# Side-chain replacements in a minibinder against a CMP/dCMP-type deaminase domain

The surface covered by the binder lay on a CMP/dCMP-type deaminase domain-containing protein and spanned helices, strands and loops. It offered a mixture of hydrophobic, polar and charged groups to the 86-residue minibinder.

Target sequence: MITKNKPRIDKVNYYLDIAETVLERCTCLRRKFGAVIVKNDEIISTGYAGAPRGRKNCNELGYCAREKMQIPRGERYEMCRSVHAEQNAIISAARRDLIDSTLYLVGKEAIDDSYVKNANPCILCKRFILNAGIKEVIIRKDKNNYEVINTKTYIDNDESLDEKFGY

Starting binder sequence: NRDERILRRLLRRLERAEREGDPEDARRALDLLAVRLYLAIAAANGMDHSFAFNARDPRFWEYLVEHGPRSPVRQRAAREQLRRRQ

This is the structural model for those sequences.
């Protein structure tokens, strides 16, 4: 029996841990999101959710606009005044660096720091992800588990033709 | 002070990985330094998500070396990013 000093973290959970570190700066009062874009085992860019540059962040306002409007979770994401973590990561990189890259995404509930259930990109972010040429989206489910999504499924499952709201 | 302790530990990890010929751990230490440096600078300057930085852009790190906080540890961390990402 051999005693190990330190187990090695796998590469996916390593990048998800980085995205989780990035979300520490997120200013949303409800959910914090962080994103990291990686290509050829190199970080291309990062992003976290927050109000557009020059506007007050929601933690400065002291309230969430969606909650004030009583908008149910999972619906009407265009009513959020924040730029999403995915969008901020994408606009921070050259398109040639984004093609065939992987986007790592982590969401946490602001109230208790639990992982967001089904932290999938919203409908708007999926369109950005497709046009950026990102190949994969990897989403943390809990500390050790994640879902790998091929973005071709975003092409094949065109939610804009559905009569449903949100996800 | 806590942020600077984390940065010092990551710089030692980077130095150790390089000395021991572990380029994968050296790269991981470098990536963690970049993220922690960004978070510390954003907090110190009230820059929330406004600088979703591009770690591959040398002009981002050049800006931080010239205009960022003058902490010796943060300056060293920014210079390590610039040297290795060119």
């Amino acid at each position: 029996m051999i005693t190990k000093n330190k187990p090695r973290i796998d590469k996916v959970n390593y990048y998800l841990d980085i995205a989780e570190t990035v979300l520490e700066r997120c200013t949303c009062l409800r959910r914090k999101f962080g994103a990291v874009i990686v290509k050829n085992d190199e970080i291309i860019s990062t992003g976290y959710a927050g109000a557009p540059r020059g506007r007050k962040n929601c933690n400065e306002l002291g309230y969430c606009a969606r909650e004030k409007m009583q908008i149910p979770r999972g619906e009407r994401y265009e009513m959020c005044r924040s730029v999403h973590a995915e969008q901020n990561a994408i606009i921070s990189a050259a398109r040639r660096d984004l093609i065939d890259s992987t986007l790592y995404l982590v969401g946490k509930e602001a109230i208790d720091d639990s992982y967001v259930k089904n932290a999938n990109p919203c409908i708007l972010c999926k369109r950005f992800i497709l046009n950026a040429g990102i190949k994969e989206v990897i989403i943390r489910k809990d500390k050790n588990n994640y879902e790998v999504i091929n973005t071709k499924t975003y092409i094949d499952n065109d939610e804009s033709l559905d009569e449903k709201f949100g996800y | 002070n806590r942020d600077e302790r984390i940065l010092r530990r990551l710089l030692r990890r980077l130095e150790r990985a390089e000395r021991e010929g572990d380029p994968e751990d050296a790269r991981r230490a470098l990536d963690l330094l970049a993220v922690r440096l960004y978070l510390a600078i954003a907090a110190a300057n009230g820059m929330d998500h406004s600088f979703a930085f591009n770690a591959r852009d040398p002009r981002f790190w050049e800006y931080l070396v010239e205009h960022g906080p003058r902490s010796p540890v943060r300056q060293r961390a920014a210079r390590e990013q610039l040297r290795r990402r060119q």

All structures and binding effects described here were computed, and would need confirmation by experiment. Each variant was compared with the working design, meaning the best sequence up to that point. Replacements always refer to the binder, and target residues are marked as such. The starting design could not be placed reliably on the target.

## 1. E24K and R27S

The pair E24K and R27S was predicted to weaken binding. These replacements reversed one charge and removed another on the binder's second helix. Neither sequence adopted a dependable binding mode, so no contact could explain the decline. The starting design was retained.

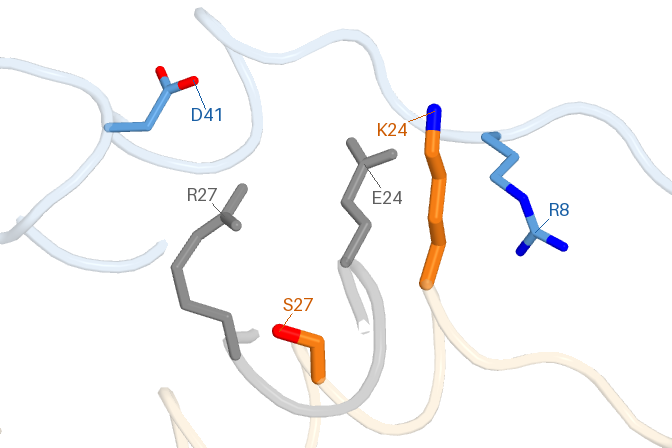
Binder replacements E24K and R27S with target R8 and D41, showing old side chains in gray, new ones in orange and target residues in blue. Dashes in these pictures mark polar contacts in a single prediction; the description keeps to bonds found in a majority of the models.

## 2. Y38A and F53M

As a result of Y38A and F53M, predicted affinity was neither appreciably gained nor lost. Both removed an aromatic ring. In the variant, M53 on the binder's strand rested against target I43, a reasonable hydrophobic pairing, while A38 in the second helix made no lasting contact. The starting design offered no reliable contacts for comparison, and it stayed in place.

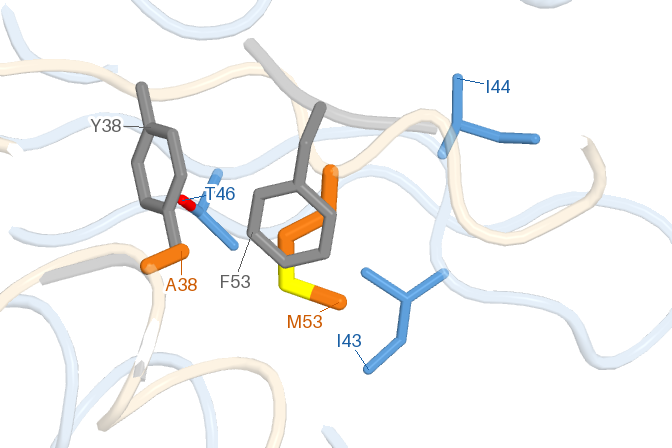
Y38A and F53M with target I43, I44 and T46, the earlier binder superimposed on the variant's pose.

## 3. D31V, A42D, D48L and R85W

With D31V, A42D, D48L and R85W, the modelled grip on the target loosened. Three charged residues, in the second helix, a loop and the fourth helix, became hydrophobic, while position 42 acquired a charge. The binder's placement remained uncertain, leaving the cause unresolved, and the set was discarded.

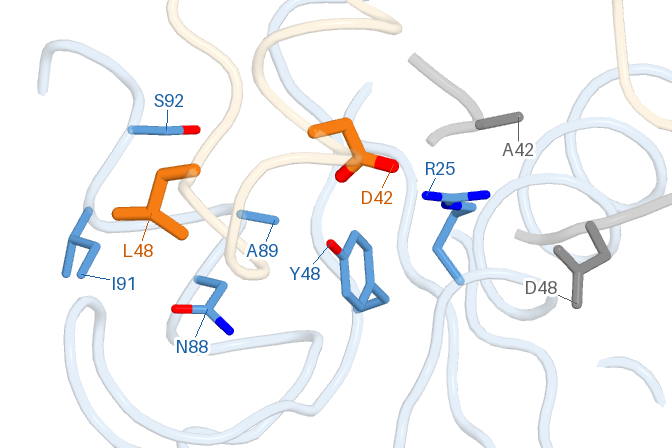
A42D and D48L with target R25, Y48, N88, I91 and S92, the earlier binder superimposed on the variant's pose.

## 4. L39N and S50A

L39N and S50A, when placed in the working design, shifted predicted binding unfavorably. The first made a hydrophobic position in the second helix polar, and the second removed a hydroxyl from the loop before the strand. Without a credible pose, neither could be tied to a lost contact. Both were dropped.

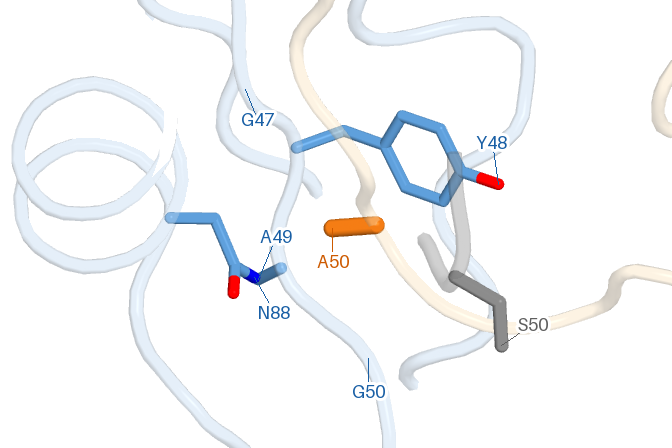
S50A with target G47, Y48, A49, G50 and N88, the earlier binder superimposed on the variant's pose.

## 5. H49D and S50G

For the H49D and S50G variant, the interface was computed to bind about as before. The loop gained a negative charge and the backbone freedom of glycine, but the binder still found no well-defined position on the target. The working design did not change.

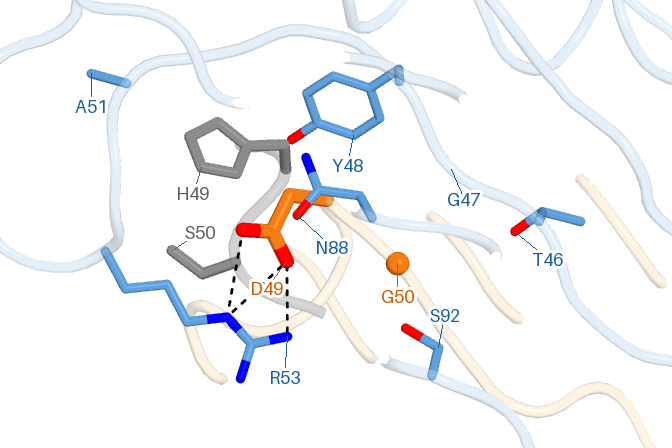
H49D and S50G with target T46, Y48, R53, N88 and S92.

## 6. L32M and L39F

In terms of predicted binding, L32M and L39F left the binder roughly on par with the working design. In the variant, M32 lay against target I18 and T21, and F39 against target V22, R25 and Y48. This face of the second helix could thus meet a partly hydrophobic stretch of the target, although these side chains brought no clear advantage and were not kept.

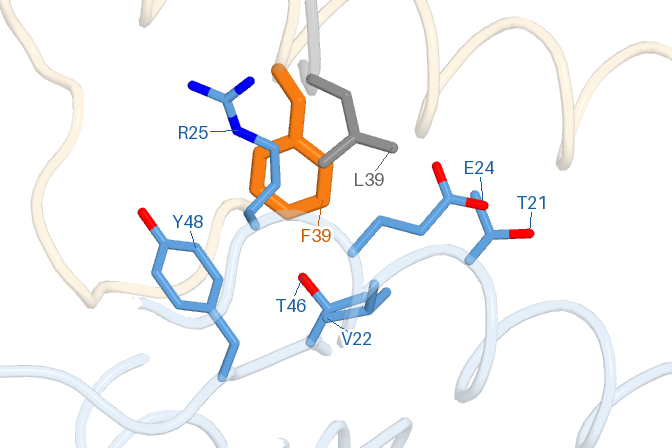
L39F with target T21, V22, E24, R25, T46 and Y48.

## 7. P23R and S50G

The combination of P23R and S50G was predicted to strengthen binding. The binder now took up a defined pose, in which R23, at the start of the second helix, had no persistent target contact and G50 only grazed target Y48, R53 and N88.

Glycine may have let the loop fit close to this surface. However, S50G had brought no gain alongside H49D in variant 5, so it could not be credited alone. Both replacements entered the working design.

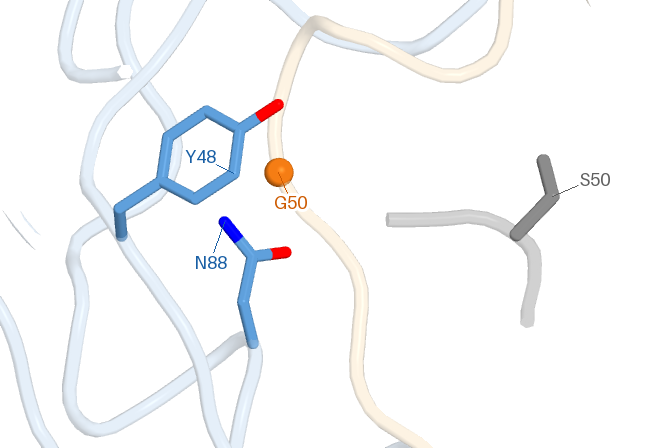
S50G with target Y48 and N88, the earlier binder superimposed on the variant's pose.

## 8. L32A and D48G

After L32A and D48G, computed affinity stayed at about the same level. Shortening L32 reduced its packing against target I18 to a light touch. D48 had skimmed target R25, T27, Y48 and N57, whereas G48 skimmed target Y48 and R53.

The pose also shifted. Binder L39 gained packing with target V22, and binder H49 gained hydrogen bonds to target Y48 while leaving target R53. Binder R28 lost a backbone hydrogen bond to target Y14, and binder F51 lost packing with target Y48. These changes may have offset one another, and the pair was not adopted here.

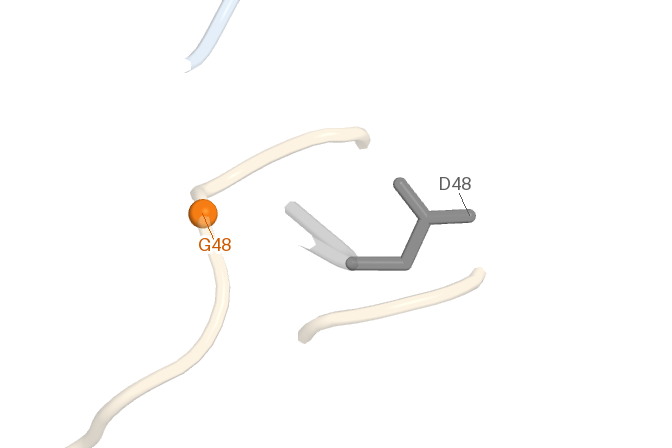
D48G, with the earlier binder superimposed on the variant's pose and no target residue near enough to be drawn.

## 9. M47L, G50S, A52I and L64I

The modelled hold of the M47L, G50S, A52I and L64I variant on the target slackened, and its pose became uncertain. Previously, A52 had packed against target N88 and formed a backbone hydrogen bond to target S92. M47 and G50 had made only marginal contacts, and L64 in the third helix no stable ones.

Larger side chains at 50 and 52 plausibly crowded a segment that ran close to the target, though four simultaneous changes prevented a firm assignment. None was retained.

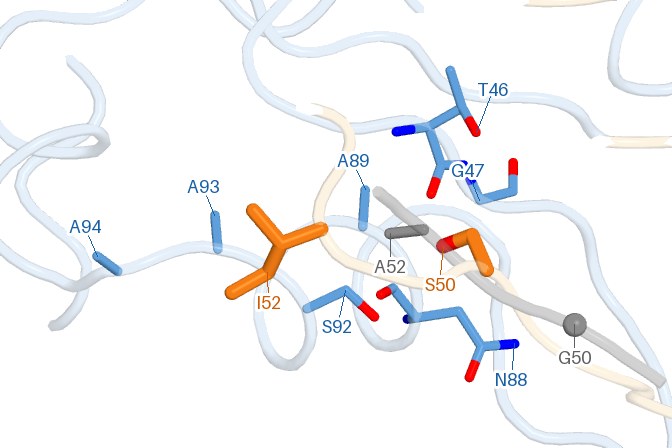
G50S and A52I with target T46, G47, N88, S92 and A93, the variant superimposed on the earlier design's pose.

## 10. L7A, L32A, D48G and R74F

Introducing L7A, L32A, D48G and R74F shifted predicted binding strongly in the binder's favor. A32 lightly touched target Y14 and I18, where leucine had packed against I18, and G48 kept only a glancing contact with target Y48. Elsewhere, binder R36 gained a hydrogen bond to target T21 and binder L39 packed against target V22, although binder D3 came near the like-charged target E24.

L32A and D48G alone had been neutral in variant 8, so the gain appeared to require L7A, R74F or both. Neither position, in the first and fourth helices respectively, contacted the target consistently before or after. An indirect effect on the binder's fold was possible, but the contacts did not establish one. All four were carried forward.

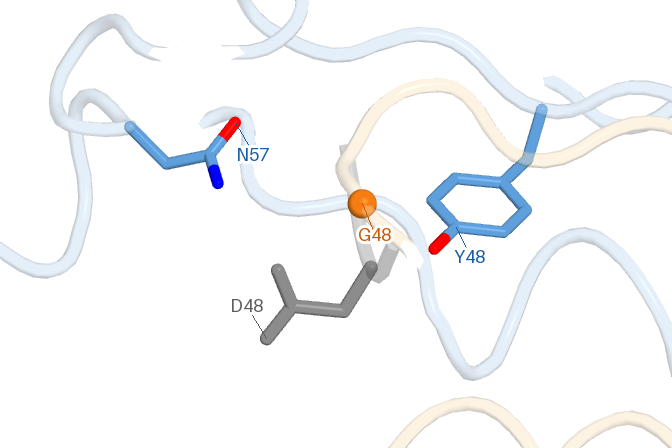
D48G with target Y48 and N57.

## 11. V35K, R36E, F53D and R56K

For the V35K, R36E, F53D and R56K variant, the interface was predicted to bind far worse, and no reliable pose remained. In the second helix, V35 had packed against target I18, while R36 had hydrogen-bonded to target T21 and formed a salt bridge with target E24. F53 had brushed the target strand from I44 to T46, and R56 had paired with target E42 and D97.

The set put charges at two hydrophobic positions and an acid where arginine had faced an acid. Any of these could have been costly, whereas R56K at least preserved charge. The variant was rejected.

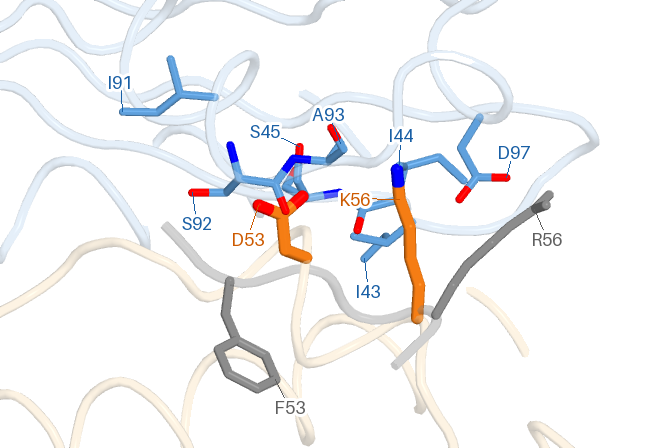
F53D and R56K with target I43, I44, S45, S92 and D97, the variant superimposed on the earlier design's pose.

## 12. R36V and L39P

R36V and L39P made the binder markedly inferior to the working design in predicted binding. V36 lost the hydrogen bond to target T21 and the salt bridge with target E24. P39 still packed against target R25 but no longer against V22. Binder V35 gained contact with target T46, but binder D31 left target I43 and binder G50 lost its backbone hydrogen bond to target N88.

Valine cannot supply arginine's polar interactions, and proline tends to distort a helix, so both probably contributed. Neither was kept.

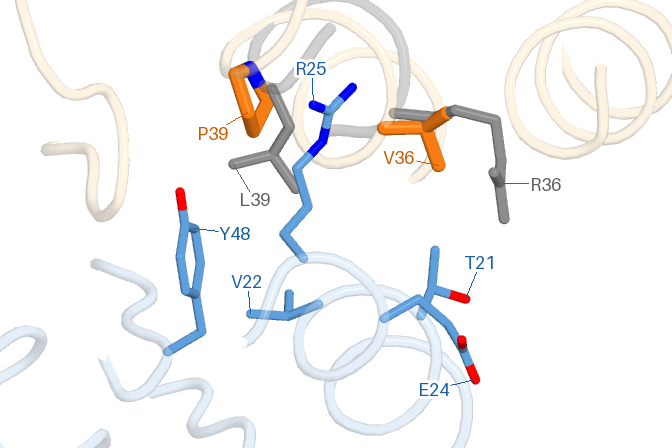
R36V and L39P with target T21, V22, E24, R25 and Y48.

## 13. A32G and A40V

Together, A32G and A40V were expected to weaken binding. Both positions kept their faint contacts, 32 with target Y14 and I18 and 40 with target R25, but neighboring binder D31 lost a hydrogen bond to target Y14. Glycine and valine both favor helices less than alanine does, so the second helix may have become less stable. The alanines were retained.

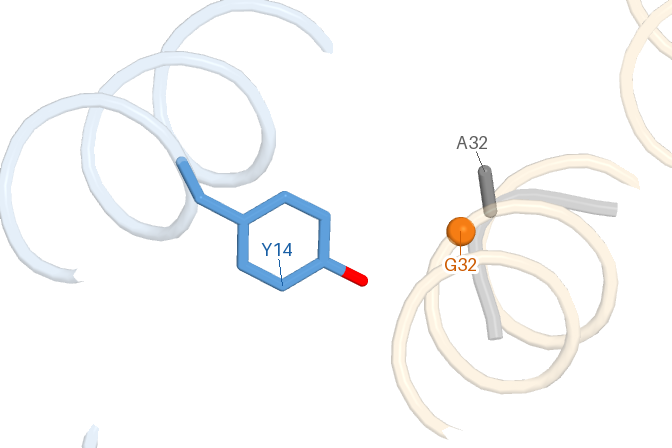
A32G with target Y14.

## 14. I41Y and A52G

As a result of I41Y and A52G, predicted affinity was gained. Position 41 in the second helix made no sustained target contact with either side chain. G52 gave up alanine's packing against target T46 but preserved the backbone hydrogen bond to target S92.

Removing the methyl group may have eased a close fit, consistent with the decline when isoleucine occupied this position in variant 9. No new contact accounted for the gain, however, and I41Y could also have contributed. Both joined the working design.

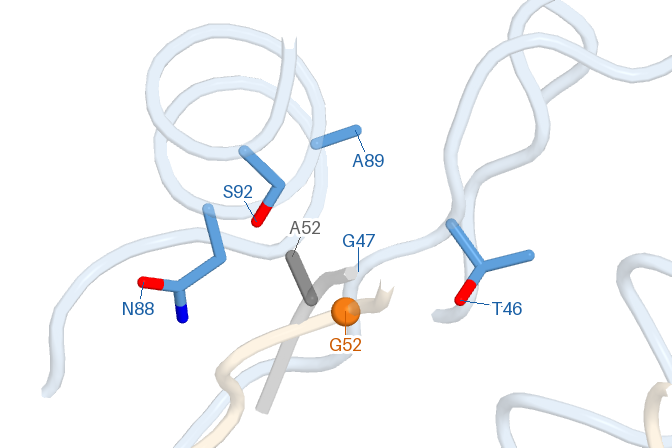
A52G with target T46, G47, N88, A89 and S92.

## 15. R28E and R56Q

With R28E and R56Q, the computed grip on the target tightened. R28, in the second helix, had sat close to the like-charged target R8. E28 instead formed salt bridges with target R8 and K11. It gave up a hydrogen bond to the backbone of target I9, but kept the packing against target R8 and Y14 and the backbone hydrogen bond to Y14. Binder E24 also gained a salt bridge with target K11, while binder D31 lost contact with target I43.

In the loop after the strand, Q56 exchanged arginine's salt bridge with target D97 for hydrogen bonds to target E42 and the backbone of target I43, still resting against target I44. Turning repulsion into attraction at 28 was an appealing explanation, but the replacements were not tested separately. Both were carried forward.

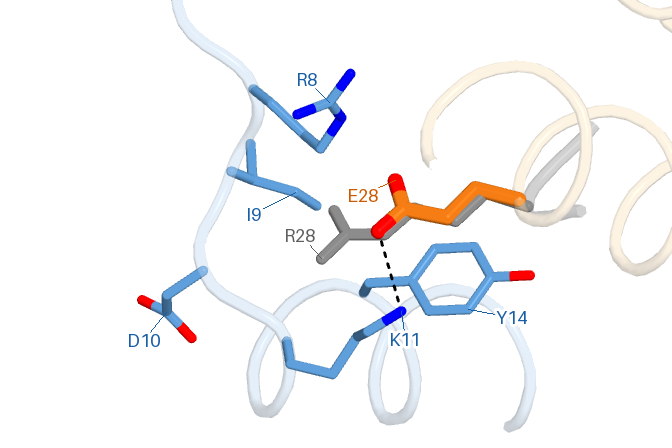
R28E with target R8, I9, D10, K11 and Y14.

## 16. E28D and R36S

E28D and R36S, when placed in the working design, shifted predicted binding sharply for the worse. The shorter D28 kept its interactions with target K11 and Y14 but no longer reached target R8. S36 only grazed target T21, losing both the hydrogen bond there and the salt bridge with target E24.

New contacts elsewhere, including a salt bridge from binder R27 to target E42 and a backbone hydrogen bond from binder G50 to target Y48, did not compensate. Side-chain reach appeared to matter as well as charge, and the pair was discarded.

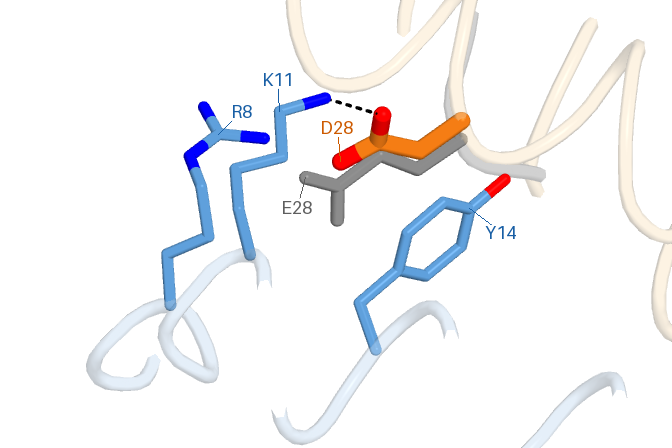
E28D with target R8, K11 and Y14.

## 17. E28Y and R36Q

For the E28Y and R36Q variant, the modelled interface bound worse. Y28 packed against target K11, Y14 and Y15 but could form neither of glutamate's salt bridges. Q36 made only weak contact with target T21 and R25, without arginine's hydrogen bond or salt bridge, and binder R2 also lost its pairing with target E24. Added packing, including binder A32 against target I18, apparently did not make up for the lost charge pairs. The working design was retained.

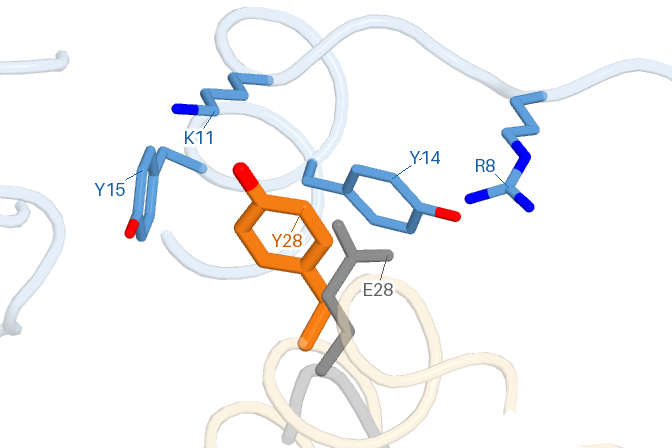
E28Y with target R8, K11, Y14 and Y15.

## What the predictions favored

The best design overall was variant 15, which carried L7A, P23R, R28E, L32A, I41Y, D48G, S50G, A52G, R56Q and R74F. It had a confidently modelled interface and was predicted to bind far better than the starting design.

Final binder sequence: NRDERIARRLLRRLERAEREGDREDAREALDALAVRLYLAYAAANGMGHGFGFNAQDPRFWEYLVEHGPRSPVFQRAAREQLRRRQ

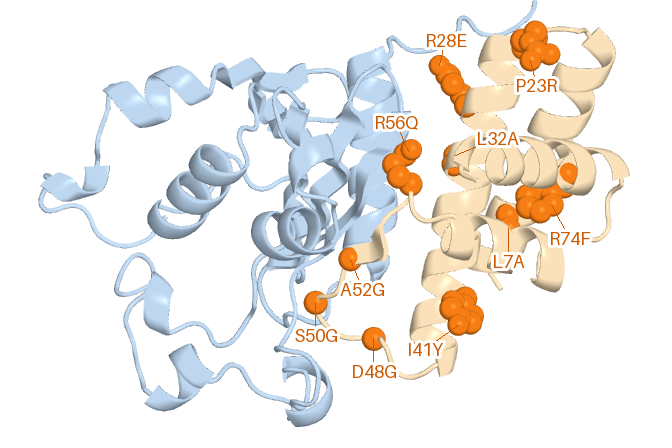
The final complex, with the target in pale blue, the binder in pale orange and side chains that differ from the start as orange spheres.

The predictions favored charges matched to each part of the site. Binder D22, E24, D25 and E28 all paired with target R8, and E24 and E28 also reached target K11. Conversely, binder R2 and R36 paired with target E24, and binder R84 and R85 with target E42. Every variant that replaced R36 fared worse, although each carried other changes. The second helix also supplied hydrophobic contacts, with V35 against target I18 and L39 against target T21, V22, R25 and Y48.

From 47 to 55, the binder relied largely on backbone hydrogen bonds. Binder F51, F53 and A55 paired with the backbone of target Y48, T46 and I44, respectively, while glycines at 48, 50 and 52 bonded to target N57, N88 and S92. Binder F53 added packing against target T46, and Q56 provided neutral hydrogen bonding to target E42 and I43.

With most effects inferred from combined replacements, the models favored a long acidic side chain at 28, arginine at 36, hydrophobic residues at 35, 39 and 53, and glycine where the loop and strand ran close to the target. They argued against a positive charge facing target R8, shortened or neutralized salt-bridge partners, charges at the hydrophobic positions, bulk at 50 and 52, and proline or glycine within the second helix.